# Reading a minibinder's interface with mS26

The target is small ribosomal subunit protein mS26 from Bos taurus.

Target sequence: RKTRHDPPAKSKIGRVATPPAVDPAEFFVLTERYRQYRQTVRALRQEFVTEVRRKVHEARAGVLAERKALQDAAEHRELMAWNQAENQRLHELRMARLRQEAREQEQWQAEEAAREAREAEAWARLKEQEVLQLQEDAKNFITRENLEARVEEALDSPKSYNWAVTREGQVVTPQHKGS

Starting binder sequence: GDDDDEEVEVDPDLLDDLPEGTRITEVFARPATNRIRARIEYELDGEEMVYAMAVRPPGGAAALLTPEEAVRRYARVIRRKLEEFLEEERRRRQ

This is the structural model for those sequences.
Amino acid sequence: RKTRHDPPAKSKIGRVATPPAVDPAEFFVLTERYRQYRQTVRALRQEFVTEVRRKVHEARAGVLAERKALQDAAEHRELMAWNQAENQRLHELRMARLRQEAREQEQWQAEEAAREAREAEAWARLKEQEVLQLQEDAKNFITRENLEARVEEALDSPKSYNWAVTREGQVVTPQHKGS
Amino acid sequence: GDDDDEEVEVDPDLLDDLPEGTRITEVFARPATNRIRARIEYELDGEEMVYAMAVRPPGGAAALLTPEEAVRRYARVIRRKLEEFLEEERRRRQ
Repeated sequence: RKTRHDPPAKSKIGRVATPPAVDPAEFFVLTERYRQYRQTVRALRQEFVTEVRRKVHEARAGVLAERKALQDAAEHRELMAWNQAENQRLHELRMARLRQEAREQEQWQAEEAAREAREAEAWARLKEQEVLQLQEDAKNFITRENLEARVEEALDSPKSYNWAVTREGQVVTPQHKGS
Repeated sequence: GDDDDEEVEVDPDLLDDLPEGTRITEVFARPATNRIRARIEYELDGEEMVYAMAVRPPGGAAALLTPEEAVRRYARVIRRKLEEFLEEERRRRQ
């Protein structure tokens, strides 16, 4: 906006005071030099404003890029820290599970061994009872044969006839002390 | 959450052709900044692991895309960063 283009009127009065002290040819030269000076200053000012605007834009772009790089680096560090912590947690869970599985395997093996021991003991008791029954059966068989042989011997040997009992089961005198 | 200008969740199935043994579980895109974040599960020596990453697609054109379009357009950048990470992880192994 050019609403404030004029200085106070007093400033204009100062310009009007350039008259007769100056040769007309010399006045033209001074005016022309001032016009050239003003054009030069205007051109330099425009170049300066353009360069300042360009530098400010470049500086802002560099600051934004640097800020993004710092954000990226911070995010990278946070992600790496999270990765390490989470993987450590998963490792600890895996180790705990493996320990629990080992304990369960040990318990299962102990239970199986106890079961096998009980079965072996039961089998040993059954075999012991079977052997005892066979021994008893053998004694009864020999005793019956022994009785039959003693009865036959008593029939063949009359000298001790008075002690010969009936031919049924009671052949033996328990007392030798009569003897 | 409900803030449209922070992050929008994107369907992870938009990212196919992943390295073997990996799965993307979450993908988010921030519409205002062209930032895409992803969470990946991967396996290393039989142990399940996680990897969270972020990428900024190059250029300002990403700001003109929807979140799904941005993820599709820049899927190669995401895959490459994942592949580089996995190669580095395997290199640390003896």

Every structure and every shift in binding described here comes from computation, not measurement.

## The binder's third strand and helix

Q: Mutant 1 carries Y51F in the binder's strand 3, where Y51 only grazes target M80 and N83. Before it goes on an order sheet, is it predicted to hurt binding?

A: Yes, predicted binding suffers, and the start remains the running best. F51 settles against target M80 and binder E48 gains a backbone hydrogen bond to target R94, but binder R35 loses its salt bridge to target D72. That loss may outweigh the gains, though its link to the missing hydroxyl is unclear.

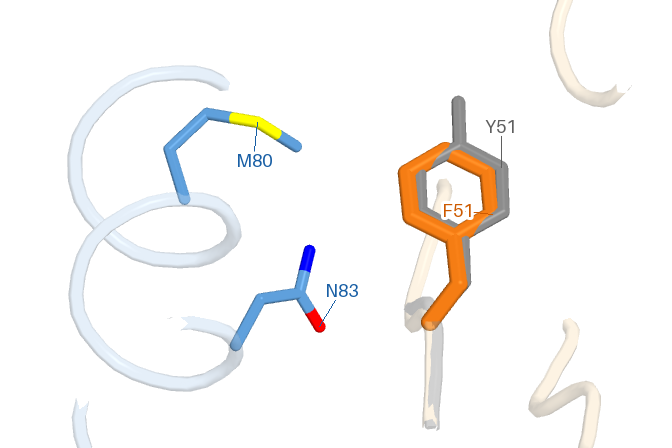
Y51F beside target M80 and N83, with the old side chain gray, the new one orange and target residues blue. In every panel, a dashed line is a polar contact in that particular model; the discussion ignores those that don't recur across predictions.

Q: Mutant 2 carries L86V in the binder's helix, where L86 has no lasting target contact. How would it fare against the running best?

A: Likely better, and it becomes the running best. V86 also stays off the target, but its neighbor F85 now rests against target M80. The smaller side chain may let the helix settle so that these two nonpolar residues meet.

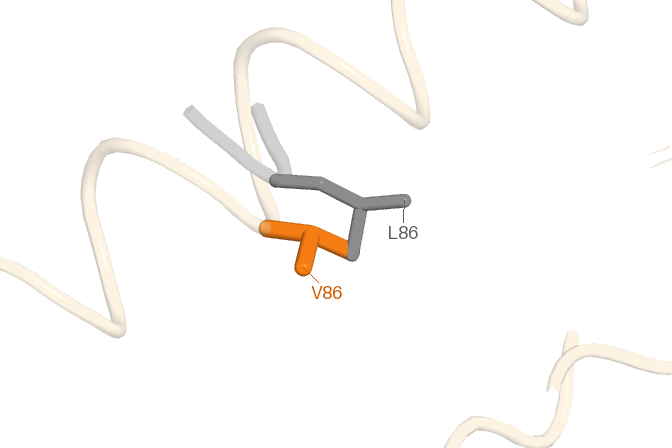
L86V, with no target residue near enough to show.

Q: Mutant 3 makes Y51F with V86 in place, where binder Y51 just brushes target N83. Is predicted binding weaker or stronger?

A: Neither, so Y51 stays. F51 lightly touches target M80 and N83, while binder R39 loses its packing against target W82. Phenylalanine helps in neither background, and its cost seems to depend on the surrounding structure.

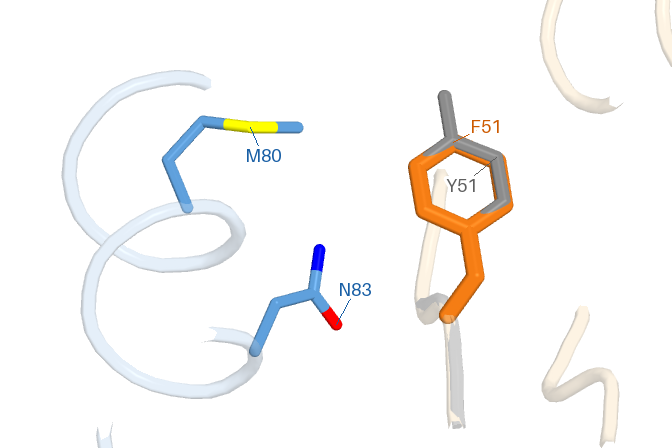
Y51F with target M80 and N83.

## Across the binder's strands

Q: Mutant 4 combines R30H, G46W, E47Q and M49E. Binder R30, in strand 1, has no stable target contact, and loop residue G46 makes a backbone hydrogen bond to target R94. In strand 3, E47 hydrogen-bonds to target H91 and leans on R94, while M49 lies against target N87. How does this mutant fare?

A: It fares far worse in the prediction and is dropped. No reliable bound arrangement emerges, so there are no new contacts to read. Replacing a flexible glycine with tryptophan, or a nonpolar methionine with a charge, could disrupt this end of the interface, but no single change can be blamed.

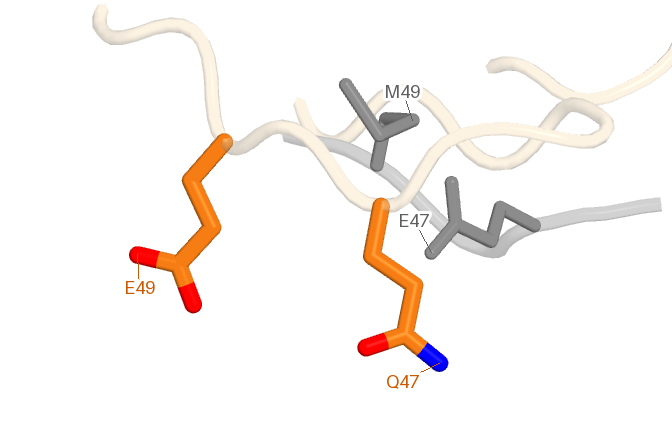
E47Q and M49E, with the old binder overlaid on the new pose and no target residue in range.

Q: Mutant 5 carries M53I in strand 3, where M53 skims target L79. Does this change make a better binder?

A: No, it is predicted to make a worse one, so M53 stays. I53 still only skims target L79. Binder E47 gains a salt bridge and E48 a backbone hydrogen bond to target R94, and binder R56 gains packing against target D72. However, packing is lost between binder R39 and target W82, and between binder V50 and target E86. Branching close to the backbone may nudge the strand in this background.

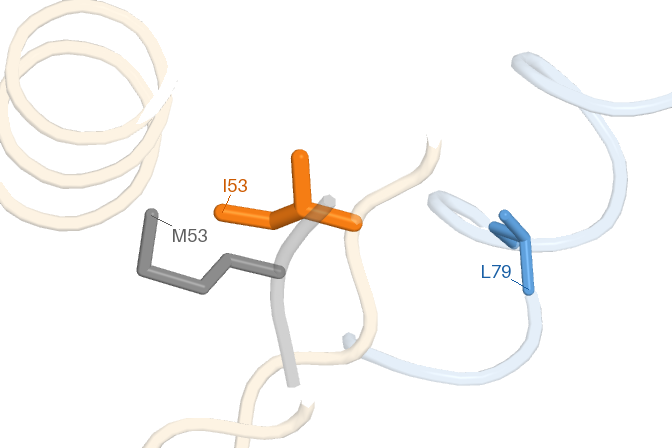
M53I next to target L79.

Q: Mutant 6 carries V27L in strand 1, where V27 makes no persistent target contact. Does it represent an improvement in binding?

A: Yes, a slight predicted improvement, and V27L joins L86V in the running best. L27 makes no persistent target contact either, so the contacts do not explain the gain.

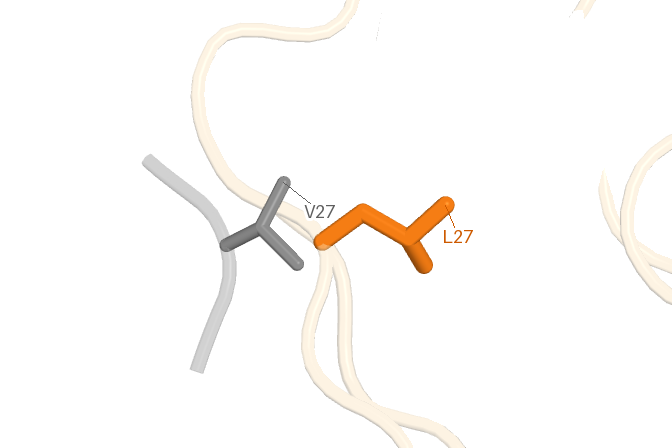
V27L, with no target residue close enough to draw.

## The binder's loops

Q: Mutant 7 carries N34D, at a loop position with no regular partner on the target. Is it expected to hurt binding?

A: No, it is computed to be essentially neutral, and it is not kept. D34 finds no partner either. Binder E47 gains a salt bridge to target R94, without evident benefit.

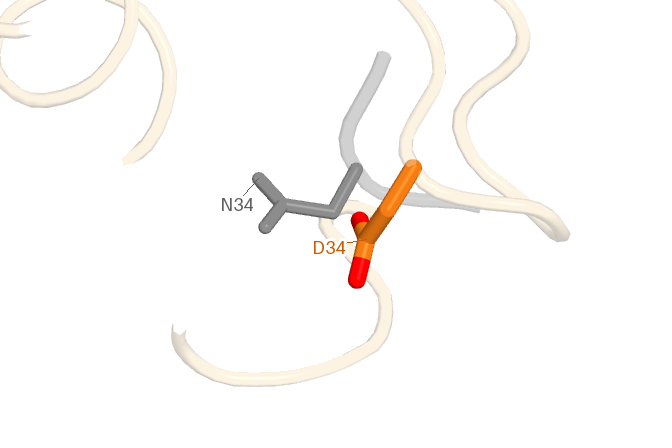
N34D, with no target residue within drawing range.

Q: Mutant 8 carries R56Y. Binder loop residue R56 forms a salt bridge with target D72 but also presses against target K68, another positive charge. How would the binder fare with tyrosine here?

A: Likely on par with the running best, which keeps R56. Y56 lies against target D72 and E75 and hydrogen-bonds to the latter, and binder R35 also gains packing against target E75. These contacts, with relief from charge repulsion, plausibly offset the lost salt bridge.

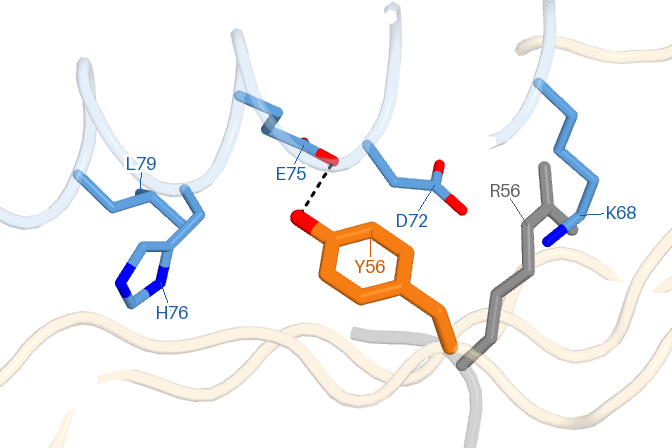
R56Y among target K68, D72, E75, H76 and L79.

## Around target M80 and W82

Q: Mutant 9 combines V55I in strand 3 with E83R, E89Q and R92L in the binder's helix. Of the old residues, only R92 reaches the target, grazing its Q84. Weaker or stronger?

A: Weaker, as modelled, and all four changes are discarded. None of the new residues holds a target contact. Binder F85 comes away from target M80 and N83, and binder V50 from target L90. Target R94 gains a salt bridge with binder E47 but also has the like charge of binder R93 nearby. A shifted helix could account for the decline, though the responsible change is unknown.

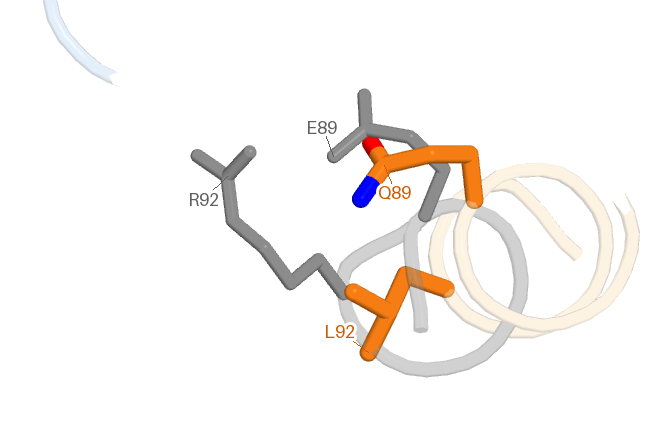
R92L and E89Q, with the old binder superimposed on the new pose and no target residue near enough to show.

Q: Mutant 10 combines M49T, M53L, R56Y and E89T. Binder M49 rests on target N87, binder M53 brushes target L79, and binder R56 meets target K68 and D72, while E89 has no stable partner. Briefly, how does it compare with the running best?

A: It is predicted to fare far worse and is set aside. T49 only grazes target N87, L53 still brushes target L79, and Y56 repeats its contacts with target D72 and E75. Binder D2 and R30 gain salt bridges to target R67 and E75 respectively, and binder R35 leans on target E75. Yet binder E47 loses its hydrogen bond to target H91, and binder F85 again leaves target M80 and N83. Since R56Y alone is neutral, the damage probably comes from the other changes or their combination.

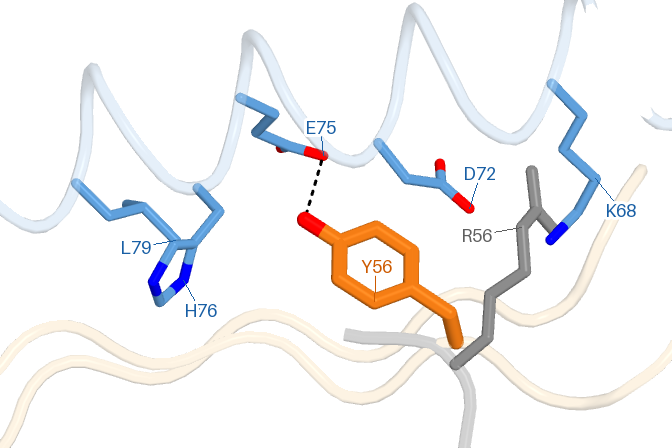
R56Y with target K68, D72, E75, H76 and L79.

Q: Mutant 11 carries A52F in strand 3. Binder A52 sits against target W82 and makes a backbone hydrogen bond to target N83. Does this change make a better binder?

A: No, a worse one by prediction, so A52 stays. F52 keeps both contacts, but binder V50 loses its packing against target W82 and L90. The bulky ring probably keeps the neighboring stretch of strand from lying close to the target helix.

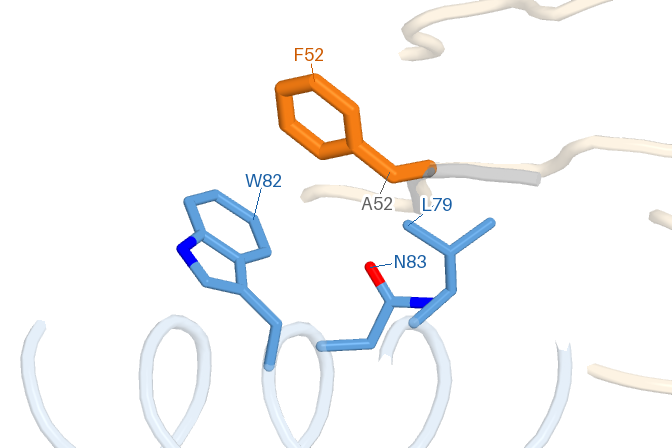
A52F beside target L79, W82 and N83.

Q: Mutant 12 carries R92L alone, replacing the helix arginine that lightly touches target Q84. Is this an improvement?

A: No, predicted binding is neither better nor worse, and R92 stays. L92 has no lasting target contact, and binder V50 loses touch with target L90. That contact therefore seems dispensable, and R92L alone does not appear to explain mutant 9.

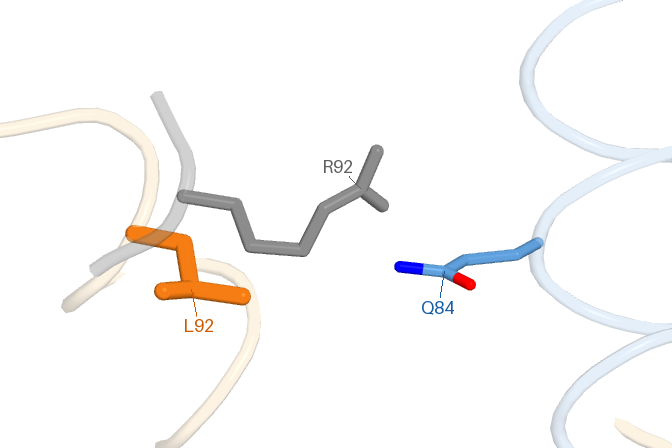
R92L near target Q84.

## From target K68 to L79

Q: Mutant 13 combines the loop changes T33D, N34D and A63R with E41H in strand 2. None of the old residues holds a target contact. Is this set expected to hurt binding?

A: No, it is predicted to help, and all four changes enter the running best. D34 forms a salt bridge with target K68, while the other three new residues stay off the target. Binder R35 and R37 gain packing against target E75, with R37 adding a salt bridge to it. Better charge pairing is a plausible reason, but N34D alone is neutral, so the credit belongs to the set.

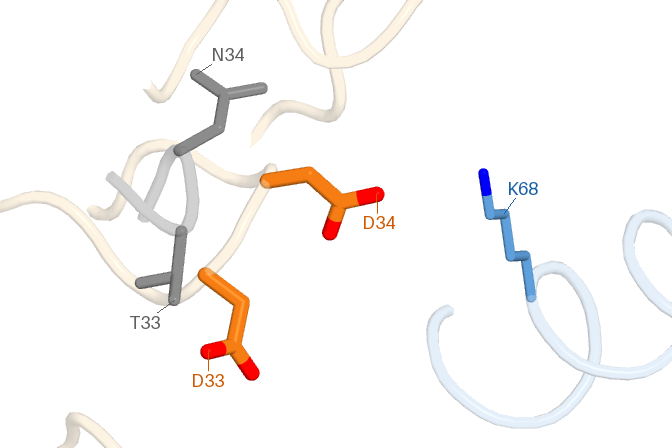
N34D and T33D near target K68, with the old binder overlaid on the new pose.

Q: Mutant 14 makes M53I on this running best, where binder M53 still skims target L79. How would it fare?

A: Likely on par, so it is not kept. I53 touches target L79 just as lightly, and binder E47 loses its packing against target R94. The packing losses of mutant 5 do not recur, which suggests that the cost of isoleucine depends on the background.

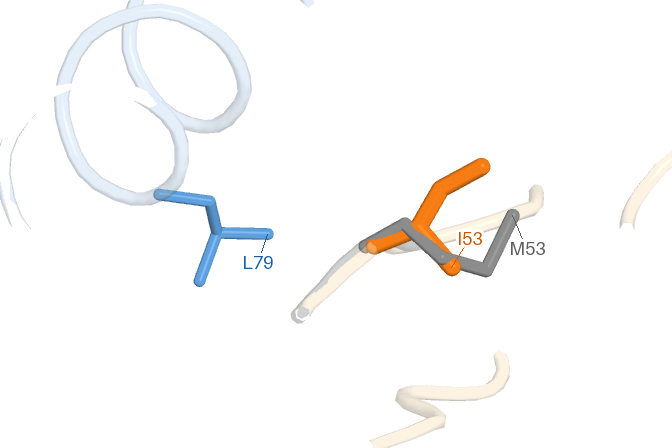
M53I alongside target L79.

## The whole interface

The overall best is mutant 13, which carries V27L, T33D, N34D, E41H, A63R and L86V. It is predicted to bind far better than the start, with moderate confidence in the modelled interface.

Final binder sequence: GDDDDEEVEVDPDLLDDLPEGTRITELFARPADDRIRARIHYELDGEEMVYAMAVRPPGGAARLLTPEEAVRRYARVIRRKLEEFVEEERRRRQ

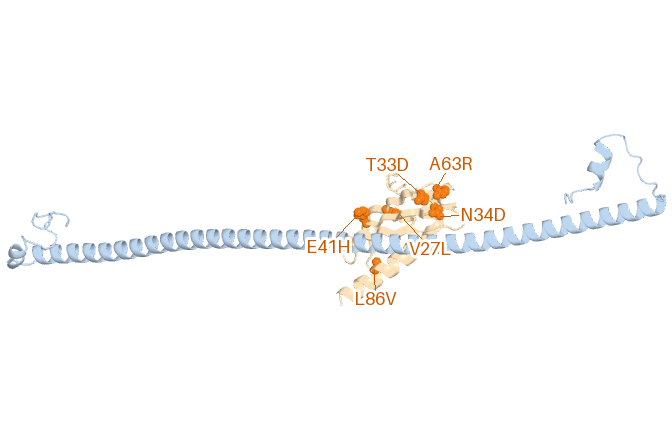
The final complex, with the target pale blue, the binder pale orange and side chains that differ from the start as orange spheres.

The predictions favor a strand lying close along the target helix, with backbone hydrogen bonds from binder V50 and A52 to target N87 and N83. Both side chains are compact and nonpolar, and they join binder R39 against target W82. The favored design also keeps a long, nonpolar M49 on target N87, an acidic E47 by target H91 and R94, and an aromatic F85 on target M80 and N83. Away from direct contact, valine is preferred to leucine at binder position 86, and leucine slightly to valine at 27.

At the charged end, the predictions favor complementary partners: binder D34 for target K68, together with its companion changes, binder R35 and R37 for target E75, and binder R56 for target D72, although tyrosine does about as well there.

They argue against a bulky ring at binder position 52, and against sets of changes that disturb positions 46 to 49 or pull F85 away, even when salt bridges form elsewhere. Y51F and M53I bring no predicted gain in either background tried.